N-acylneuraminate cytidylyltransferase is the enzyme that activates sialic acid by converting it to CMP-sialic acid.

The target chain had this sequence: MKNSSQSGLQEPVKSSSQSGLQEPVKNSSQSGPQRSVKHIAVIPARSGSKGLRDKNIKPLNGKPLMAYSIEAALESGLFDCVHVSTDSPDYAKTAQKYGADVPFLRSRELSSDTATTWDAMRFVLQEYEKLGKEFDTLAVLQPTSPLRTCQDIRSAYRILEEKQADSVVGVCEVEHSPLWSNTLPEDGCLKGFIREDANGPRQKLSSYYRINGAVYIVSVPLLLKKGTLYGERGYACIMSKEHSIDIDDELDFAMAEFLLGHILHL

The starting binder was a 118-residue nanobody: ELQLVESGGGLVQAGGSLTVSCAASGRTISNFNMGWSRQAPGKERELVAVILSNGETSYADTVKGRFTISRDNAKNTLYLQMNSLKPEDTAMYYCAAKDVESGSASYWGQGTQVTVSG

Computed backbone of the complex, before any changes:
């Protein structure tokens, strides 16, 4: 598991919203005053899952799995558009029932096992541009993280703003492994392999974190220019282990269903 | 590679109590979400109790208040204390574990039979 957290000294650049993409839009050319920053949430929900068949529409406590992400995005109040990216007209119909936008389907080429996430996100942005809409940030909200809440999304956007970040990625804490792990230099020398754990009088061990897949926020200029969800000025959004459950198999599904019932009893 | 072996099943009268155990080996269980599932003859497997790596627990409505899941990390063992047992609690009881790290697999034991007579 690779954890990456960087603090860059990059200058903040907010130029994407100033390039009107439709016919000249008078509101987008205002000088001086801040313009509203536009956010899109994209929920990738292809129909060809190999693990659980049709898992993105499988009912979890009576609602399709992807509906939890759609509703969290809508409830956050942050998005100018909540888009479901799917190859399936049936999934699109389901997504629209829960309030998502699906004005176009994902192409067959982007539904293959070889398509990258950023290829799919670039396609979404390009199709919305054809519809006269452009956005400043894009959030990826995977439907397999049904316990990620609107508050988690709000926290990630707060970090984006406060750090003037180009990306924010959800993480959760993992326990220390008793196995010490590091990369090895080409000569196999162990100098520095465990240096931080053995350094100084510090008695507290650092916590480890993993990317949890539940929230990715990226500036649209970064995504379009570099094709990545991880920027030079990326920051972590720490989420609880409960909110970080990722649905891969039947046990995950069952545990998520239990936890949703527990949370709803508040 | 985590291995899970259940024990402690048996025959018990209705209203009685029984504790089943799940001994884990190969890896420590502290970084796992764990649970107990049961399967009665002719029925689908159902998860009845969960304990998360952070210690939080949750129970199915059919066993809430009667069953208690617990974990002893020093003994690398998961427990299910079952009180006020009913004939409908008769089932094969399975221990399950899910590593909370990315790309993790699910682990299951072979099960232990609990039979409630009366």
């Amino acid at each position: 598991m690779k954890n990456s957290s960087q603090s860059g000294l990059q200058e903040p650049v907010k130029s994407s919203s100033q390039s009107g993409l439709q016919e000249p839009v008078k509101n987008s050319s205002q000088s001086g005053p801040q313009r509203s920053v536009k956010h899109i949430a994209v929920i990738p929900a292809r129909s060809g899952s190999k693990g659980l068949r049709d898992k993105n529409i499988k009912p979890l406590n009576g609602k399709p799995l992807m509906a939890y992400s759609i509703e969290a995005a809508l409830e956050s109040g942050l998005f100018d558009c909540v888009h479901v990216s799917t190859d399936s007209p049936d999934y699109a119909k389901t997504a629209q029932k829960y309030g998502a936008d699906v004005p176009f389907l994902r192409s067959r080429e982007l539904s293959s096992d070889t398509a990258t996430t950023w290829d799919a996100m670039r396609f979404v942005l390009q199709e919305y541009e054809k519809l006269g809409k452009e956005f400043d940030t894009l959030a990826v909200l995977q439907p397999t993280s049904p316990l990620r809440t609107c508050q988690d999304i709000r926290s990630a956007y707060r970090i984006l703003e406060e750090k003037q970040a180009d990306s924010v990625v959800g993480v959760c804490e993992v326990e220390h492994s008793p196995l010490w792990s590091n990369t090895l230099p080409e000569d196999g020398c162990l100098k520095g392999f465990i240096r931080e754990d053995a350094n100084g009088p510090r008695q507290k061990l650092s916590s480890y974190y993993r990317i949890n897949g539940a929230v990715y926020i990226v500036s649209v200029p970064l995504l379009l220019k570099k094709g990545t969800l991880y920027g030079e000025r990326g920051y972590a959004c720490i989420m609880s282990k409960e909110h970080s459950i990722d649905i891969d198999d039947e046990l995950d599904f069952a545990m998520a269903e239990f936890l949703l019932g527990h949370i709803l009893h508040l | 590679e985590l291995q899970l072996v259940e024990s402690g099943g048996g025959l018990v009268q209705a209203g009685g109590s029984l504790t089943v155990s799940c001994a884990a080996s190969g890896r420590t269980i502290s970084n796992f979400n764990m649970g107990w599932s049961r399967q009665a003859p002719g029925k689908e497997r159902e998860l009845v109790a969960v304990i998360l790596s952070n210690g939080e627990t949750s129970y199915a409505d059919t066993v809430k208040g009667r069953f208690t899941i617990s974990r002893d990390n020093a003994k690398n063992t998961l427990y299910l204390q079952m009180n006020s047992l009913k004939p409908e609690d008769t089932a094969m009881y399975y221990c399950a574990a899910k590593d909370v790290e990315s790309g993790s697999a699910s682990y299951w034991g072979q099960g232990t039979q609990v039979t409630v007579s009366g």

Residues are numbered sequentially along each chain, without an antibody numbering scheme.

The site on the target was largely helical. A hydrophobic stretch ran through L251, A254, M255, F258, L259 and I263, accompanied by H262 and the loop residue I245. Charge came from D249, D252, K241, E242 and the strand residue R210, and the segment from E173 to H176 completed the surface. All structures and outcomes described here were computed, and none has been tested at the bench.

Each step mutated the best design so far, called the reference. In the starting design, binder L47, V50, S58 and A60 gathered around target F258, while binder A96, S106 and W108 covered target L251.

In the first step, the variant with S30Y, V50M and K98L was predicted to be a far weaker binder than the reference. Binder S30 had only grazed target E175, V50 had rested against F258, and K98 had formed salt bridges with D249 and D252. The variant could not be placed reliably on the target, so its new contacts were unknown and no single mutation could be blamed. It was discarded.

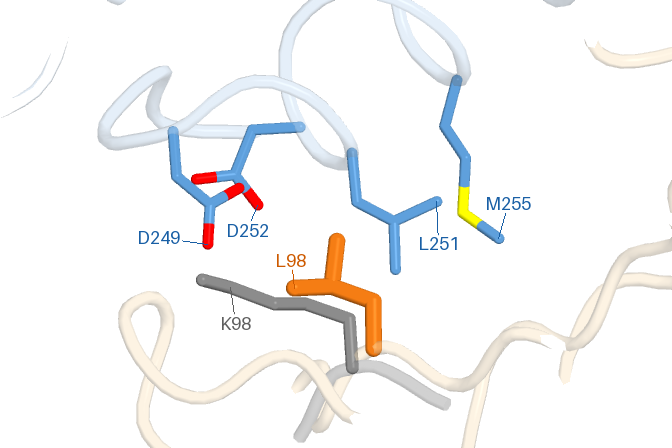
Binder K98L is shown near target D249, L251, D252 and M255, with the old side chain gray, the new one orange and the target residues blue. Throughout, dashed lines are the polar contacts of just the one model drawn; a bond that most other predictions lack is treated as absent in the text.

In the modelled complex, the variant with S53A and K98R bound far less favorably than the reference. Alanine removed the hydroxyl of binder S53, a CDR2 residue that had hydrogen-bonded to target K241. Arginine kept the positive charge at position 98 in CDR3, though in a bulkier group. Again no dependable arrangement emerged to explain the loss, and the starting design remained the reference.

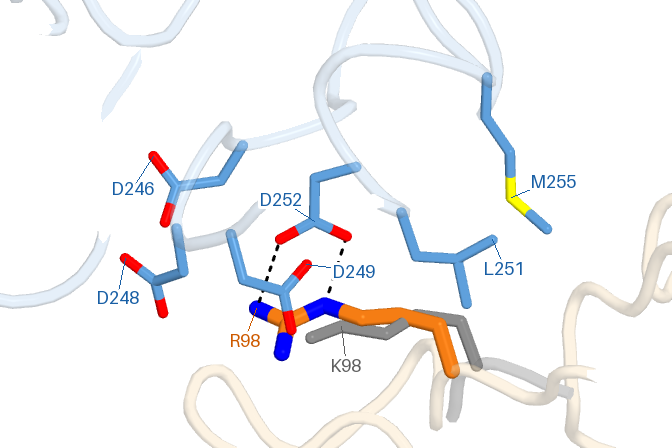
Binder K98R is shown with target D246, D248, D249 and D252.

When N33W was assessed, the binder was predicted to outperform the reference by a wide margin. In CDR1, N33 had lain against target M255 alone. Tryptophan kept that contact and also reached K241, E242 and L259. Its broad indole ring probably filled the space between the hydrophobic helix face and the aliphatic stems of the charged residues. Elsewhere, binder R45 gained a salt bridge with target E250 and binder E101 a hydrogen bond to the backbone of E175, while binder A60 left F258. This variant became the reference.

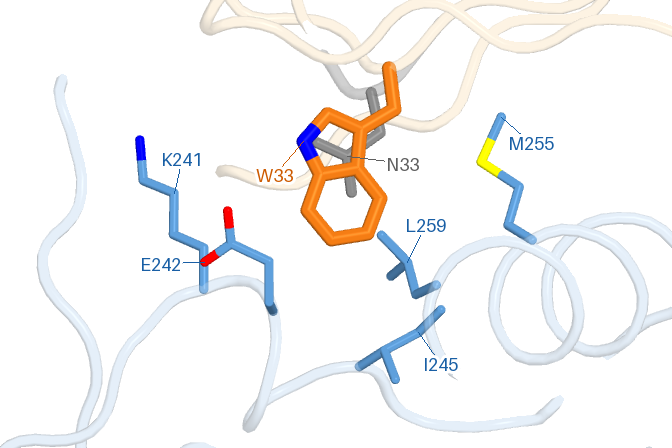
Binder N33W is shown among target K241, E242, I245, M255 and L259.

With W33D, S58G and S106G applied, predicted binding was greatly reduced. Binder D33 retained only target M255 from the surface that tryptophan had covered. G58 kept just a light touch on F258, and G106 hydrogen-bonded to D249 through its backbone. Binder Y59 gained a backbone hydrogen bond to target H262, but the salt bridges from binder R45 to E250 and from binder E101 to K241 disappeared. Loss of the indole was a plausible cause, although it was not isolated. The mutations were dropped.

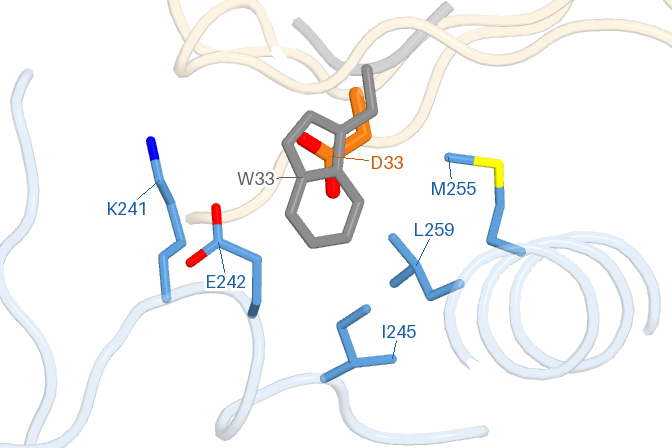
Binder W33D is shown with target K241, E242, M255 and L259.

The binder with S106G alone was a weaker predicted hit than the reference and was not kept. S106, in CDR3, had hydrogen-bonded to target D249, and glycine offered a backbone hydrogen bond in its place. That was apparently a poor substitute, perhaps because the hydroxyl suited the carboxylate better or because glycine loosened the loop.

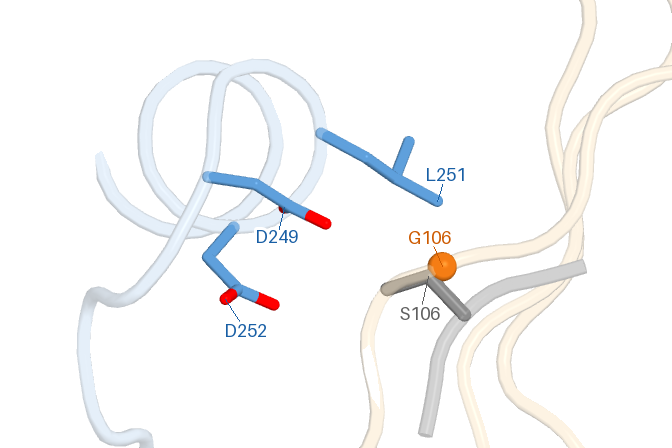
Binder S106G is shown beside target D249, L251 and D252.

When N31K and W33Y were applied, computed binding went down sharply. Binder N31 had only brushed target E175 and H176, and lysine settled against H176. Tyrosine at position 33 held M255 but lost K241, E242 and L259. This suggested that a smaller aromatic ring could not span the same surface, although the lysine may have shared the blame. The reference stood.

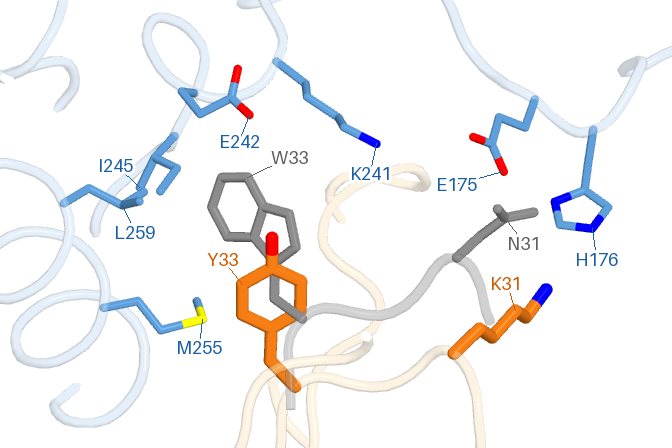
Binder W33Y and N31K are shown with target E175, H176, K241, E242, M255 and L259.

As a variant of the reference, K98E was predicted to be about equally effective. Binder K98 had lain against target L251 and D252 and formed a salt bridge with the latter. Glutamate still touched D252, but placed a negative charge close to both it and D249. Such a reversal would ordinarily be costly, and the contacts did not explain why it was tolerated. The salt bridge seemed dispensable in this design, but with no gain from the mutation, K98 stayed.

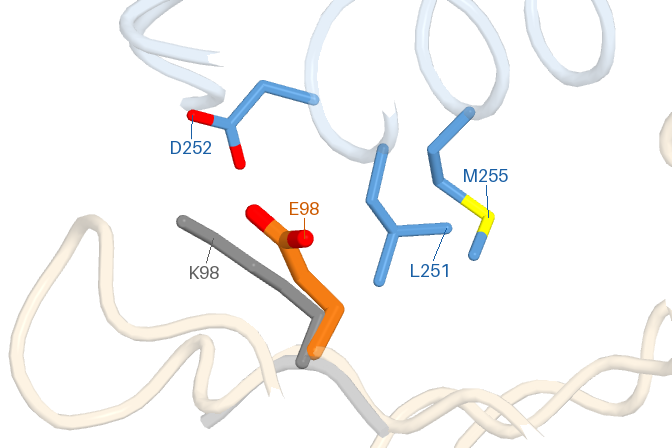
Binder K98E is shown beside target L251, D252 and M255.

In the computed complex, the E101R variant bound far less favorably than the reference. Binder E101, in CDR3, had nestled against target V174 and E175, hydrogen-bonded to the E175 backbone and paired with K241. Arginine exchanged these for contact and a hydrogen bond with H176. Although it removed the like-charge approach to E175, it could neither accept a backbone amide's hydrogen bond with its side chain nor pair with lysine, which probably mattered more. It was rejected.

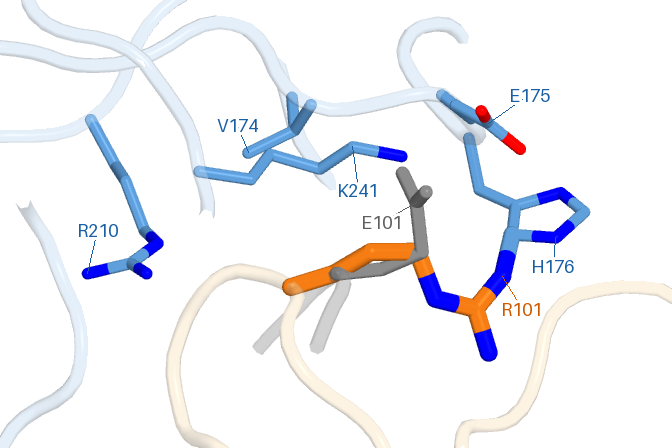
Binder E101R is shown with target V174, E175, H176, R210 and K241.

With S58G, E101D and S104G assessed together, the binder outperformed the reference in the predictions. Binder D101 preserved the contacts with target V174, E175 and K241, added a backbone hydrogen bond to R210, and no longer held its charge close to that of E175. The shorter acid thus appeared to fit more neatly.

Binder G58 gave up close contact with target F258, while its neighbor Y59 again gained a backbone hydrogen bond to H262. Position 104 had no steady contact before or after, and binder E56 moved near the like charge of target E242. The credit could not be divided, and all three mutations entered the reference.

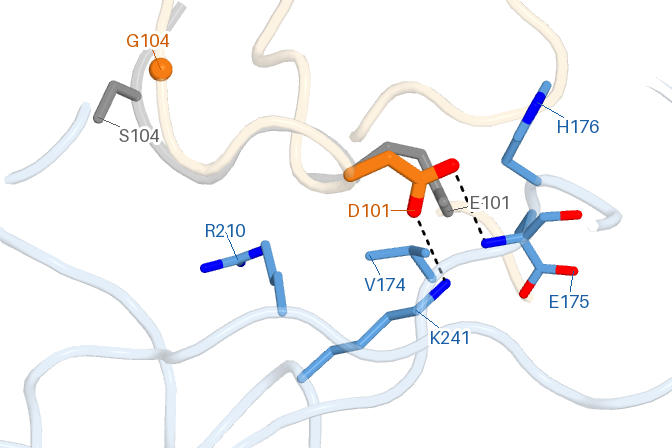
Binder E101D and S104G are shown with target V174, E175, H176, R210 and K241.

With W33N, N54S and A105W in place, binding was expected to be much reduced. Binder position 33 fell back to touching target M255 alone, and the salt bridge from binder R45 to E250 was lost. Position 54 only skimmed target E242 with either side chain, and position 105 found no steady partner even as tryptophan. An indole elsewhere evidently did not make up for the one removed, and the variant was set aside.

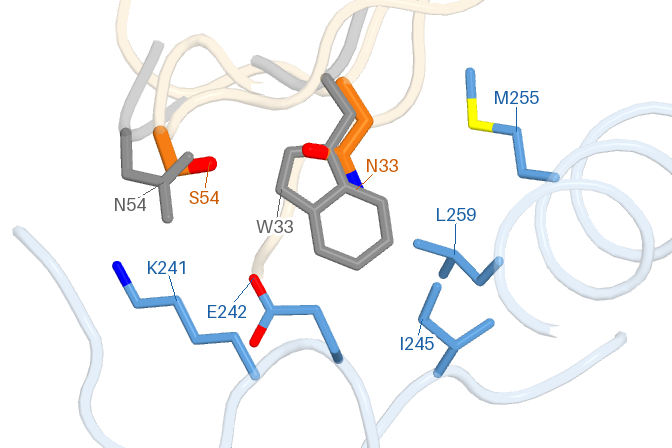
Binder W33N and N54S are shown with target K241, E242, M255 and L259.

The binder with G58T, Y59I and K98H was a far weaker predicted hit than the reference. Binder T58 pressed against target F258 and H262, but I59 lacked the backbone hydrogen bond to H262. H98 touched I245 and replaced the salt bridge to D252 with a hydrogen bond. Binder A60 and V100 gained contacts with F258 and K241, respectively, while binder R45 and D101 lost their salt bridges. The added packing seemingly did not offset the disturbed polar contacts, and none of the mutations was kept.

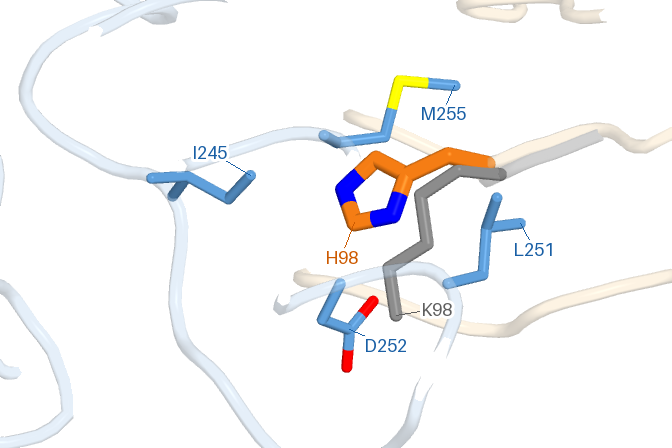
Binder K98H is shown among target I245, L251, D252 and M255.

When W33N, G58S and A105E were introduced, modelled binding fell steeply. Binder N33 again reached only target M255. S58 lay against F258 and H262, and E105 made a glancing approach to the acidic D249, where alanine had had no steady contact. Binder N31 also left target E175, and binder L47 shifted from M255 to L251. The loss fitted an important role for W33, though the other mutations may have contributed. The reference was unchanged.

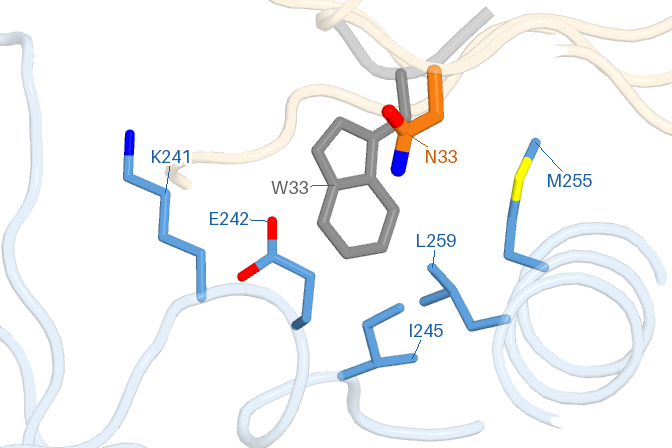
Binder W33N is shown with target K241, E242, I245, M255 and L259.

The variant carrying V50M and E56I was predicted to be a stronger binder than the reference. In CDR2, V50 had touched target M255, F258 and I263, and the longer, flexible methionine extended this to L259. I56 had less contact with I263 than glutamate had, but removed a negative charge near target E242. Binder W33 also gained I245, while binder R45 lost its salt bridge to E250. Fuller hydrophobic packing, relief of repulsion or both could explain the gain. Both mutations were carried forward, including the V50M that had earlier been part of a losing combination.

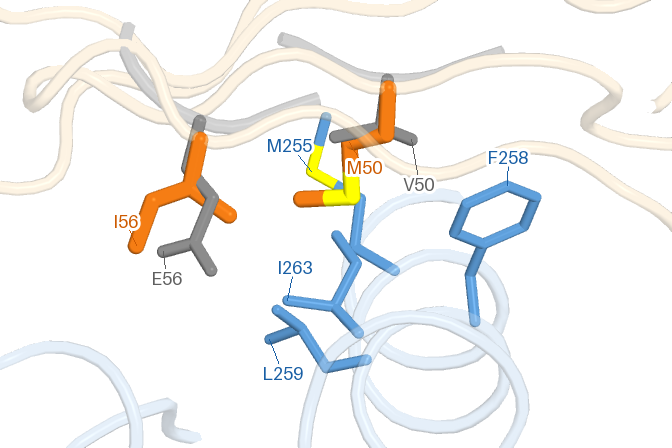
Binder V50M and E56I are shown with target M255, F258, L259 and I263.

In the modelled complex, the variant with G35V and D101N bound about as favorably as the new reference. Binder V35, in CDR1, made firm contact with target M255, which glycine had scarcely reached. N101 stayed against V174 and E175 and kept the hydrogen bond to the E175 backbone, but lost those to H176 and R210 along with the K241 salt bridge. A gain may have cancelled a loss, or both effects may have been small. Neither mutation was adopted.

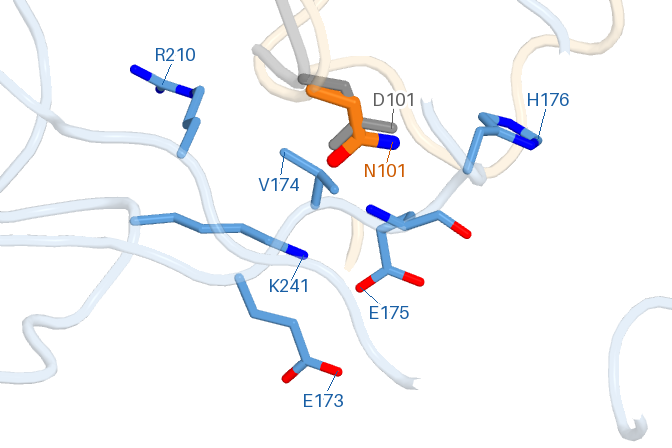
Binder D101N is shown with target V174, E175, H176, R210 and K241.

On assessment of N31T, the binder was predicted to perform like the reference. By now binder N31 lay against target E175 and H176 and hydrogen-bonded to H176, and threonine did the same. Either small polar side chain appeared to serve, and N31 was retained.

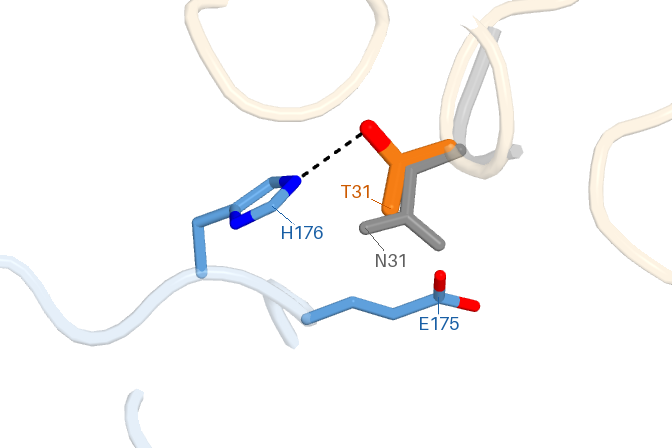
Binder N31T is shown beside target E175 and H176.

With W33D, N54S and S106G applied, predicted binding was reduced. Binder D33 traded the broad footprint of tryptophan for a faint touch on target M255, and binder M50 lost L259 and I263, hinting that the indole had supported its packing. Position 54 remained at the fringe of E242. G106 lost the hydrogen bond to D249 and most of the contact with L251. These losses agreed with the earlier single mutations at positions 33 and 106, and the variant was discarded.

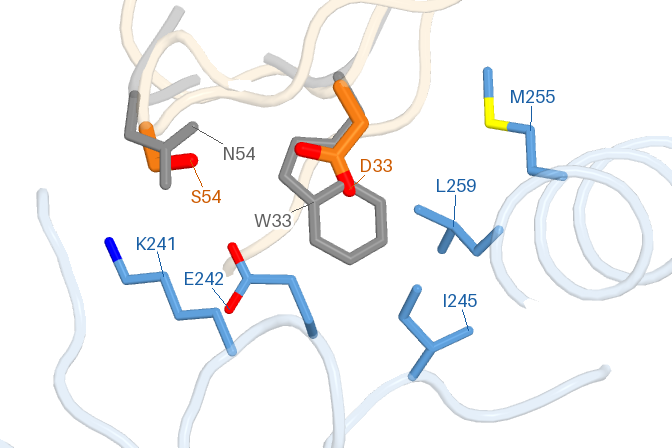
Binder W33D and N54S are shown with target K241, E242, I245, M255 and L259.

The best design overall therefore carried N33W, V50M, E56I, S58G, E101D and S104G. It was predicted to bind far better than the starting nanobody, and its interface was modelled with confidence.

Its sequence was: ELQLVESGGGLVQAGGSLTVSCAASGRTISNFWMGWSRQAPGKERELVAMILSNGITGYADTVKGRFTISRDNAKNTLYLQMNSLKPEDTAMYYCAAKDVDSGGASYWGQGTQVTVSG

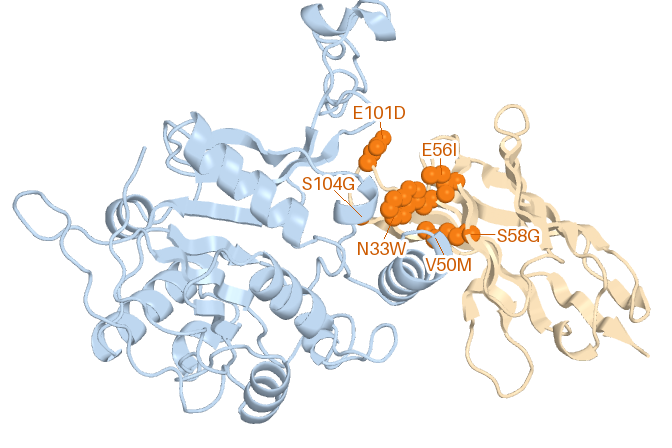
The whole final complex is shown with the target pale blue, the binder pale orange and the side chains that differ from the start as orange spheres.

Taken together, the predictions favored broad coverage of the target's hydrophobic helix face. The clearest preference was for tryptophan at binder position 33, spanning from target M255 and L259 to K241, E242 and I245. Every variant that replaced it fared worse, though each also carried other mutations. Nonpolar side chains at binder L47, M50 and L52 continued the cover toward target F258 and I263, while binder A96 and W108 met L251. Of these, only position 50 was varied. Methionine there was favored together with an uncharged residue at 56, and glycines at 58 and 104 together with D101.

Around this core, the predictions favored serine at binder 106 for target D249, a small polar residue at 31 for H176, and a short hydrogen-bond acceptor at 101 for the E175 backbone, where aspartate could also pair with K241. The backbones of binder Y59 and V100 held target H262 and R210. Binder K98 paired with target D252, yet glutamate was tolerated there, so the losses in combinations with leucine, arginine or histidine could not be assigned simply to charge. The changes to avoid, as far as the predictions went, were a smaller side chain at 33, arginine at 101 and glycine at 106.